# Substitutions in an antibody Fv modeled against a Thalassospira receiver domain

The starting design was an antibody Fv that sat against a largely helical face of its target, a cyclic-phosphate processing receiver domain-containing protein from Thalassospira. All structures and binding outcomes were computed, and none was tested experimentally.

Target sequence: MTYSLFIDDERFPVDDKAIIVRSVEAAIAYVRENGAPRHVSFDNDLGPGKREGWEFARWLVEYDLDLRRLPEDFTFSVHSQNCVRGPYIEGTLNRYLCDRQSDFTD

Starting design: VH: QVQLQQPGAELVKPGASVKVSCKASGYTFTESALYWVKQRPGQGLEWIGRIEPKDNEKNYNQKFKGKATLTVDKSSSTAYMQLSSLTSEDSAVYYCAITFSDAFEKKIYWGQGTSVTVSS VL: DIVMTQSQKFMSTSVGDRVSVTCKASQNILFSLAWYQQKPGQSPKALIYSASIRFSGVPDRFTGSGSGTDFTLTISNVQSEDLAEYFCQQRFMVPYTFGAGTKLELK

Folding the sequences together gives this model.
């Protein structure tokens, strides 16, 4: 089943069909139960003392490195206003997805 | 718990082939990709390739394309690595390994290794 | 292929000391580095993944650090059972290459 994931502790996605998760743990549990999303929209700051969206981005890279479950047309967006971690999420995923495609083009 | 059983040793002649088994137990075989590692004394560890039992997807180290062939038998939860056209350079210990992760931790399990000896 | 360099093949230490094993990648691998311990006649044992996260059951005296290209495994309060060979592995890009290893020896 194809779905989009929106990770944010408060806000709602523009896409009313996106699956909303309110924590990193909930995001991970959802992906493990339902398979890889086609799209993820990241917030970083998910509440005081909570794991942050960049930690989920790193988990998602490890998940795909282990199992290669992300679809080839996987995309992401970052809706965080965190000026340090927002760019970190973008840089991490952009670098990974770029190199992942070169692994598939023999 | 999770176990990867490999034969302890294989003695083979140059030019022949050998098929090393890795029997998995203690988890759902299709949940994890399985990979193989070569270790020669004094030369460290070399990653050979991986295979996903679910859909038979494979990735090989270019160095081992044509040398190693990875297969699985889902009904017996067993992975195989066939090494062809054996030479003394293929004498090594070969490990199978798997990785698990969840929201809280990751685990890697290794087989005990199979010592392949290529001699006249 | 990404080359993983462990510049010291041997390191001498004493029980109770603090020792650091280094690993350098030939290109940016983000955080996708694992550390392994291997004793003679045994299969490798995983210690650290994602550069800094310990596997379950690994003592807290083992810490990993670094990102990008420069990585370190630090063993504080070295114990006699820590005398082994240590390998890094990048898991960023196929083939998932290993460093050549660093043997930790007792003085």
């Amino acid at each position: 089943m194809t779905y989009s994931l929106f990770i944010d502790d408060e806000r709602f996605p523009v896409d009313d069909k996106a699956i909303i998760v309110r924590s990193v743990e909930a995001a991970i549990a959802y992906v493990r139960e339902n398979g890889a999303p086609r799209h993820v929209s990241f917030d970083n700051d998910l509440g005081p003392g909570k794991r942050e969206g960049w930690e989920f981005a790193r988990w998602l890279v490890e998940y795909d490195l282990d199992l290669r479950r992300l679809p080839e047309d996987f995309t992401f967006s970052v809706h965080s206003q965190n000026c340090v971690r927002g760019p970190y999420i973008e840089g991490t995923l952009n670098r990974y997805l770029c190199d992942r495609q070169s692994d598939f083009t023999d | 718990q999770v176990q990867l059983q490999q034969p302890g040793a294989e003695l083979v002649k140059p030019g022949a082939s050998v098929k090393v088994s890795c029997k998995a137990s203690g988890y759902t075989f299709t949940e994890s990709a399985l990979y193989w590692v070569k270790q020669r004394p004094g030369q460290g560890l070399e990653w050979i390739g991986r295979i996903e039992p679910k859909d038979n997807e494979k990735n090989y180290n270019q160095k081992f394309k044509g040398k190693a062939t990875l297969t699985v038998d889902k009904s017996s939860s067993t992975a195989y690595m066939q090494l062809s056209s054996l030479t003394s350079e293929d004498s090594a210990v070969y490990y199978c390994a798997i990785t698990f992760s969840d929201a809280f931790e990751k685990k890697i399990y290794w087989g005990q290794g199979t010592s392949v000896t290529v001699s006249s | 292929d990404i080359v993983m360099t462990q510049s010291q093949k041997f390191m001498s230490t004493s029980v109770g000391d603090r020792v650091s094993v280094t690993c350098k990648a030939s290109q940016n691998i983000l955080f996708s580095l694992a550390w392994y311990q291997q004793k003679p006649g045994q299969s490798p044992k995983a210690l650290i993944y994602s550069a800094s996260i310990r596997f379950s059951g690994v003592p807290d005296r083992f810490t990993g650090s670094g990102s990008g290209t420069d990585f370190t495994l630090t063993i504080s309060n070295v114990q006699s059972e820590d005398l082994a060979e240590y390998f890094c592995q990048q898991r960023f890009m196929v083939p998932y290459t290993f460093g050549a290893g660093t043997k930790l020896e007792l003085k």

Numbering is sequential along each chain, and binder residues are labeled heavy or light.

Heavy K106 and light R91 formed salt bridges with target D66, and heavy K106 also paired with target E62. Heavy A103 and F104 in CDR-H3 rested against target I28 and E25, respectively. CDR-H2 faced the target loop bearing R68 and R69, where heavy E52 supplied an opposite charge and heavy R50 and K54 brought like charges close. Light F31 lay against target R58, V61 and T92, light L30 against target R95, and light F92 against target D99.

A script chose the substitutions. Each trial was built on and compared with the best design up to that point, called the working design.

## Trial 1. Heavy S101W

The heavy S101W variant was predicted to bind the target better. The serine in CDR-H3 had offered only a backbone hydrogen bond to target R32. Tryptophan kept that bond, lay against target W59, E62 and Y63, and hydrogen-bonded to target D66. A large ring with a polar group probably suited this mixture of aromatic and acidic residues.

Nearby, heavy A103 lost its contacts with target I28 and R51, while heavy F104 came to rest against both. The substitution was carried forward.

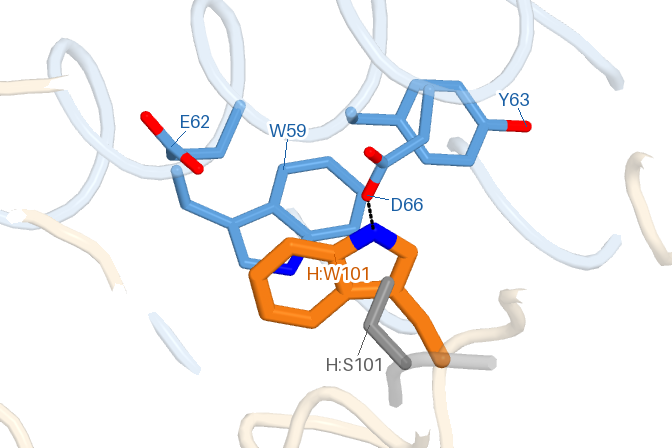
Heavy S101W beside target W59, E62, Y63 and D66, with the old side chain in gray, the new one in orange and target residues in blue. Dashes in these pictures mark polar contacts in a single prediction; the description keeps to bonds found in a majority of the models.

## Trial 2. Light F92Y

With light F92Y, predicted binding rose. Phenylalanine in CDR-L3 had leaned on target D99. Tyrosine preserved that contact, added a hydrogen bond to the same residue and reached target Y96. The hydroxyl plausibly gave the carboxylate a partner that phenylalanine could not provide. Although light N28 lost its backbone hydrogen bond to target R95, the variant became the working design.

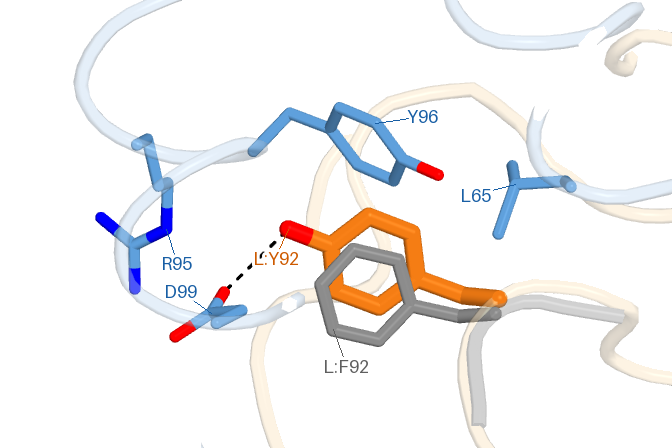
Light F92Y with target L65, R95, Y96 and D99.

## Trial 3. Heavy Y35A + light V94L

After heavy Y35A + light V94L, modeled binding moved upward. Heavy position 35 in CDR-H1 had no stable target contact as either residue. In CDR-L3, light V94 had made a backbone hydrogen bond to target D103, whereas leucine only grazed target R68 and D103. Heavy R50 gained a hydrogen bond to the backbone of target L65, and heavy K65 lost its salt bridge to target D106.

These contacts did not clearly explain the gain, and neither substitution was tried alone. Both were kept.

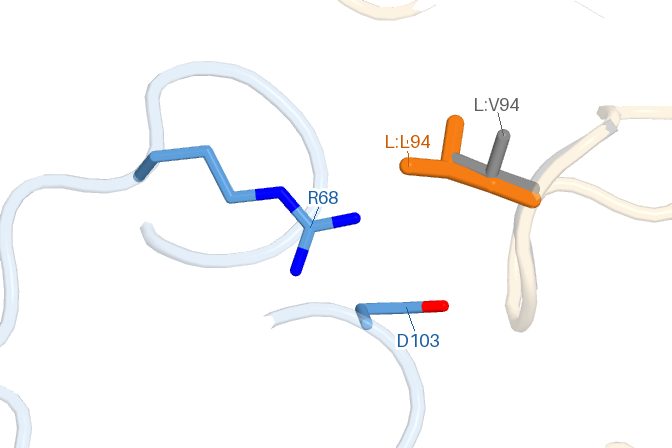
Light V94L with target R68 and D103.

## Trial 4. Heavy S32V

Predicted binding after heavy S32V was much weaker. The CDR-H1 serine had only brushed target L67, and valine made no lasting target contact. The losses extended to neighbors: heavy R50 released the backbone of target L65, heavy E52 left target L67, and heavy W101 left target Y63. This suggested that a branched, nonpolar side chain here disturbed the surrounding loops. The serine was retained.

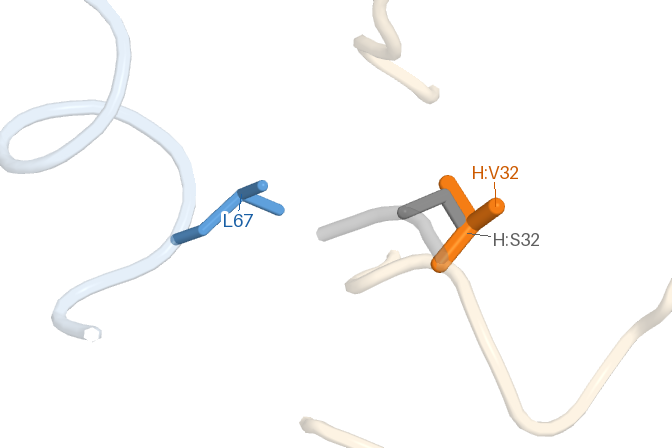
Heavy S32V near target L67.

## Trial 5. Heavy W101Y

The heavy W101Y variant roughly kept its predicted affinity. Like tryptophan, tyrosine lay against target W59 and Y63 and hydrogen-bonded to target D66. It also touched target R32 and L67 and bonded to the backbone of target E62 and Y63. Elsewhere, heavy F104 exchanged target V24 for E25, and the bond from heavy R50 to target L65 disappeared.

Either large aromatic residue with a hydrogen-bond donor therefore appeared to suit this site. Tryptophan stayed in the working design.

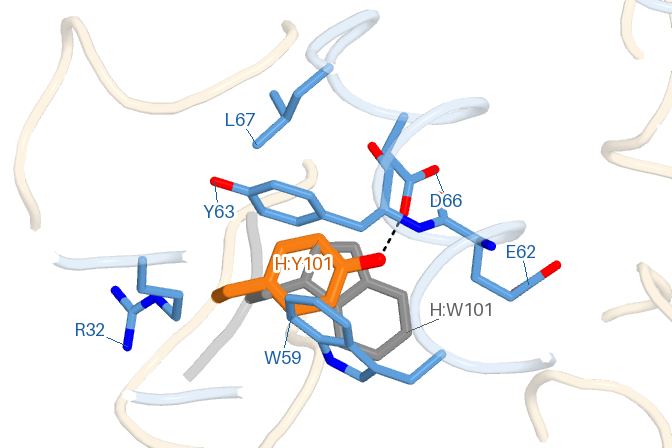
Heavy W101Y among target R32, W59, E62, Y63, D66 and L67.

## Trial 6. Light N28Y + light Y92T

The light N28Y + light Y92T variant was predicted to bind far worse. Light position 28 in CDR-L1 contacted target R95 both before and after. Light Y92 had covered target L65, Y96 and D99 and hydrogen-bonded to D99, but threonine made only a glancing contact with L65. Heavy R50, A103 and F104 also lost contacts with target L65, W59 and V24, respectively.

Removal of the ring at light 92 was a plausible cause, since threonine carries its hydroxyl on a much shorter side chain. However, the paired change could not establish this. Neither substitution was kept.

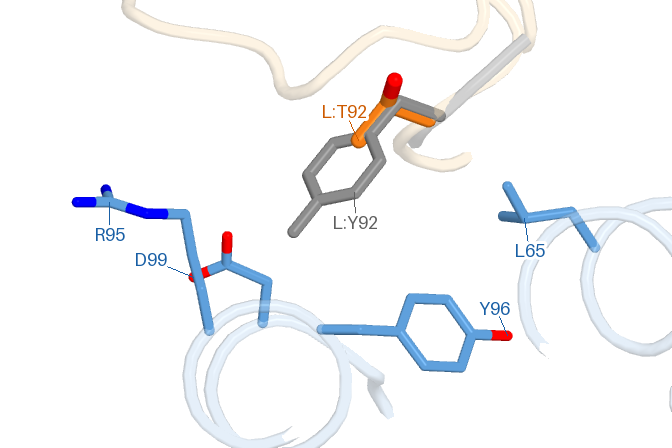
Light Y92T with target L65, R95, Y96 and D99.

## Trial 7. Heavy E52L

Given heavy E52L, computed binding rose. The CDR-H2 glutamate had touched target L67 and formed a salt bridge with target R69. Leucine gave up the bridge and kept the L67 contact, while heavy E57 gained a close contact and salt bridge with target R68.

A nonpolar side chain was probably a better neighbor for target L67, and the new charge pair may have offset the lost one. The substitution joined the working design.

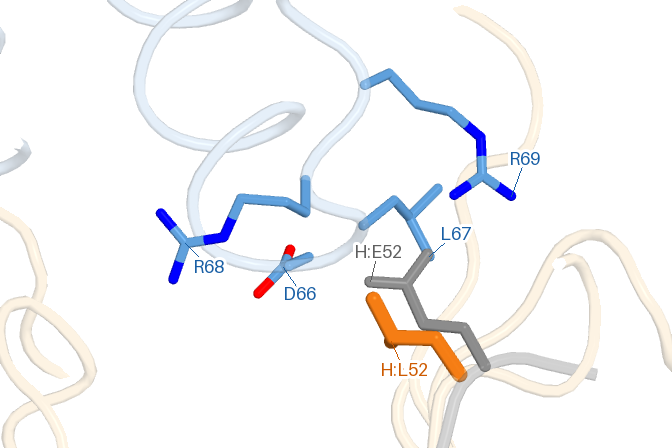
Heavy E52L with target D66, L67, R68 and R69.

## Trial 8. Heavy A103G

Modeled binding after heavy A103G moved neither clearly up nor down. Both residues at this CDR-H3 position hydrogen-bonded to target W59 through their backbone, so the methyl group appeared to add little. Alanine was retained.

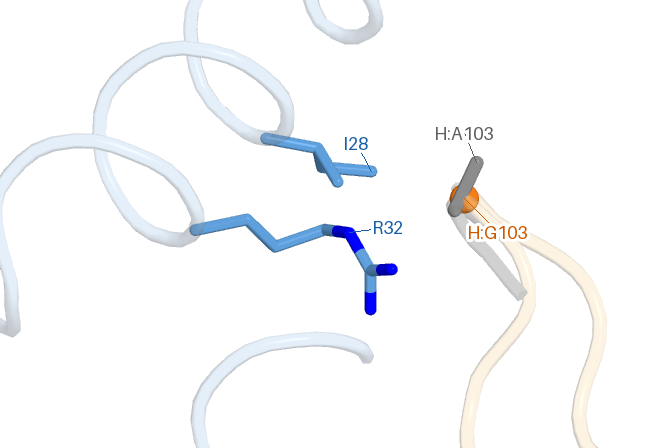
Heavy A103G near target I28 and R32.

## Trial 9. Heavy T30N + heavy T99I

Predicted binding after heavy T30N + heavy T99I was about the same. Heavy position 30 in CDR-H1 kept its backbone hydrogen bond to target R69. In CDR-H3, isoleucine sat against target D66 as threonine had, and its extra nonpolar bulk found no new partner. The pair was not adopted.

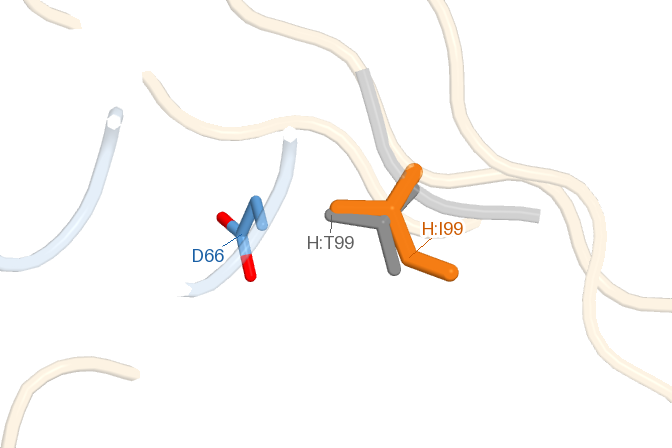
Heavy T99I beside target D66.

## Trial 10. Heavy E57R

The heavy E57R variant approximately kept its predicted affinity. The CDR-H2 glutamate had formed a salt bridge with target R68. Arginine instead paired with target D103 and hydrogen-bonded to the backbone of target R68, but it brought positive charge near target R69. Heavy L52 also gained contact with target R68.

With acidic and basic target residues both within reach, either charge could apparently find a partner. Glutamate was retained.

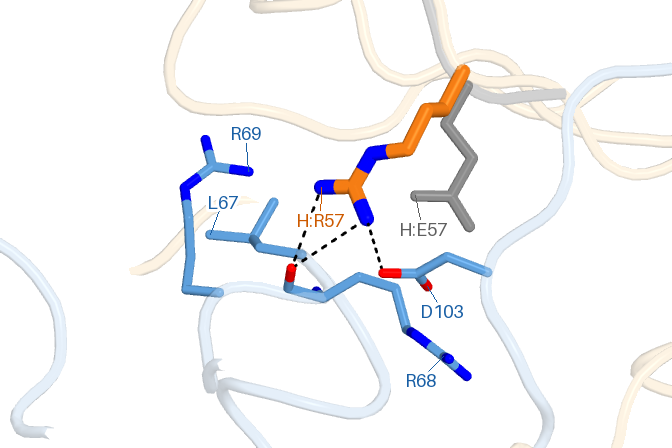
Heavy E57R with target L67, R68, R69 and D103.

## Trial 11. Heavy F104Y

The heavy F104Y variant was expected to bind about as well as the working design. Both CDR-H3 rings nestled against target V24, I28, R51, E55 and W59. Unlike the hydroxyl introduced at light 92, this one gained no hydrogen bond, which may explain the lack of benefit. Phenylalanine stayed.

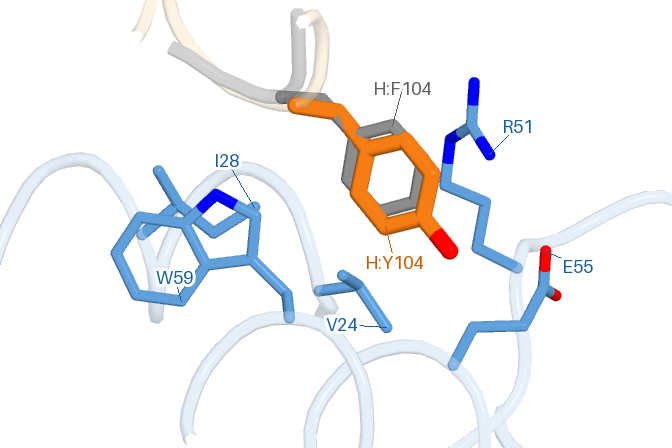
Heavy F104Y among target V24, I28, R51, E55 and W59.

## Trial 12. Heavy T30N

With heavy T30N alone, predicted binding stayed roughly level. The hydrogen bond to target R69 came from the binder's backbone and survived the exchange. Together with trial 9, this suggested that heavy T99I also had little effect. Threonine was retained.

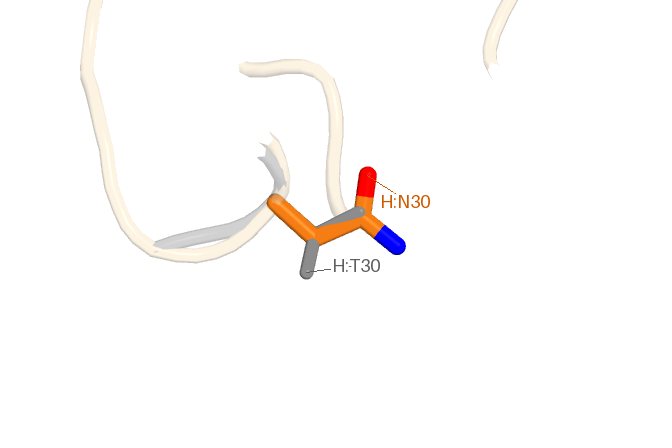
Heavy T30N, with no target residue close enough to be drawn.

## Trial 13. Heavy K54G

After heavy K54G, modeled binding showed no clear movement. The CDR-H2 lysine had placed positive charge near target R69, and glycine had no persistent target contact. Heavy Y60 and K65 gained interactions with target D106, but heavy E31 lost its salt bridge to target R69. Any relief from repulsion may have been canceled by such rearrangements. The substitution was not kept.

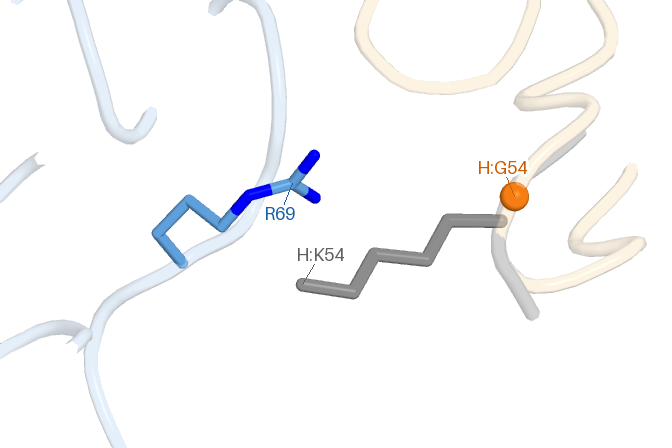
Heavy K54G near target R69.

## Trial 14. Light N28T

Predicted binding after light N28T was essentially the same. Asparagine had rested against target R95, which threonine only skimmed. This CDR-L1 contact therefore seemed to contribute little, and the working design was unchanged.

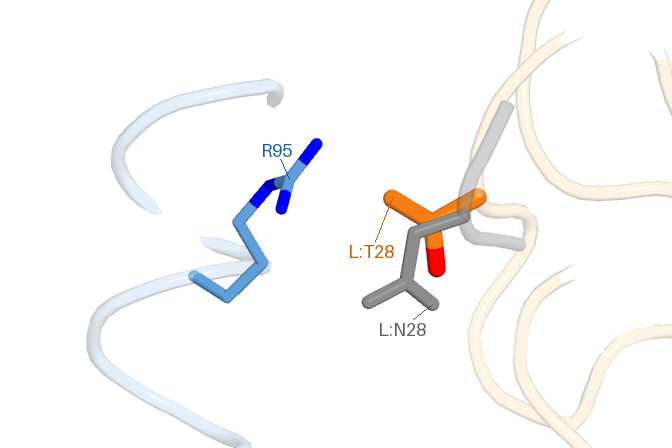
Light N28T beside target R95.

## Trial 15. Light L30I

The light L30I variant retained about the same predicted affinity. Both CDR-L1 side chains lay against target R95, consistent with their similar size and nonpolar character. Heavy Y60 and K65 gained contacts with target D106, again without a net benefit. Leucine was retained.

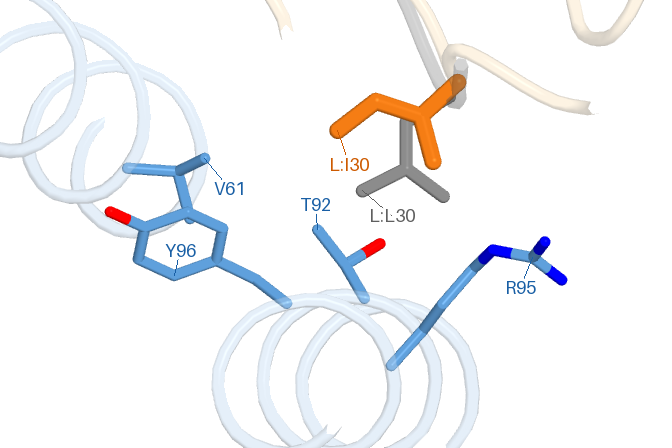
Light L30I with target V61, T92, R95 and Y96.

## The final design and what the target favored

The best design overall emerged from trial 7 and carried heavy Y35A + E52L + S101W and light F92Y + V94L. It was predicted to bind far better than the starting design, and its interface was modeled with confidence.

Final design: VH: QVQLQQPGAELVKPGASVKVSCKASGYTFTESALAWVKQRPGQGLEWIGRILPKDNEKNYNQKFKGKATLTVDKSSSTAYMQLSSLTSEDSAVYYCAITFWDAFEKKIYWGQGTSVTVSS VL: DIVMTQSQKFMSTSVGDRVSVTCKASQNILFSLAWYQQKPGQSPKALIYSASIRFSGVPDRFTGSGSGTDFTLTISNVQSEDLAEYFCQQRYMLPYTFGAGTKLELK

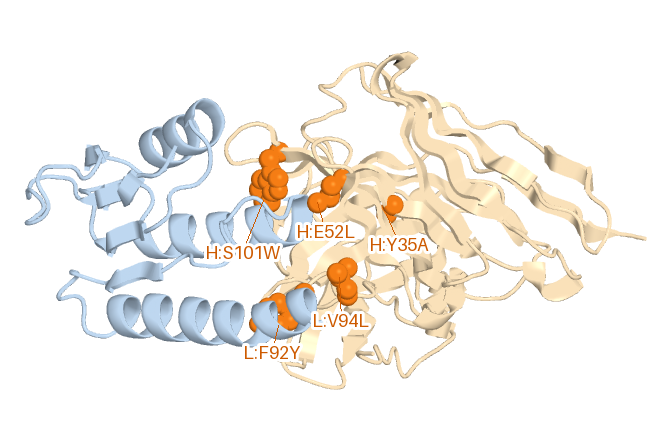
The whole final complex, with the target in pale blue, the binder in pale orange and side chains that differ from the start as orange spheres.

The predictions favored a large aromatic donor, tryptophan or tyrosine, at heavy 101, against target W59 and Y63 and bonded to D66. They also favored tyrosine at light 92, reaching target Y96 and D99, and leucine over glutamate at heavy 52, beside target L67. Heavy A35 and light L94 were supported only as a pair.

Either phenylalanine or tyrosine at heavy 104 covered the patch around target V24, I28 and W59. The ring of light F31 and the salt bridges from heavy K106 and light R91 to the target's acidic E62/D66 patch completed the core, although these residues were never varied. The substitutions tried at heavy 30, 54, 57, 99 and 103, and the conservative ones at light 28 and 30, made little predicted difference.

The predictions argued against valine in place of the small serine at heavy 32, despite its minimal target contact, and against light N28Y + Y92T, which removed the ring facing target Y96 and D99.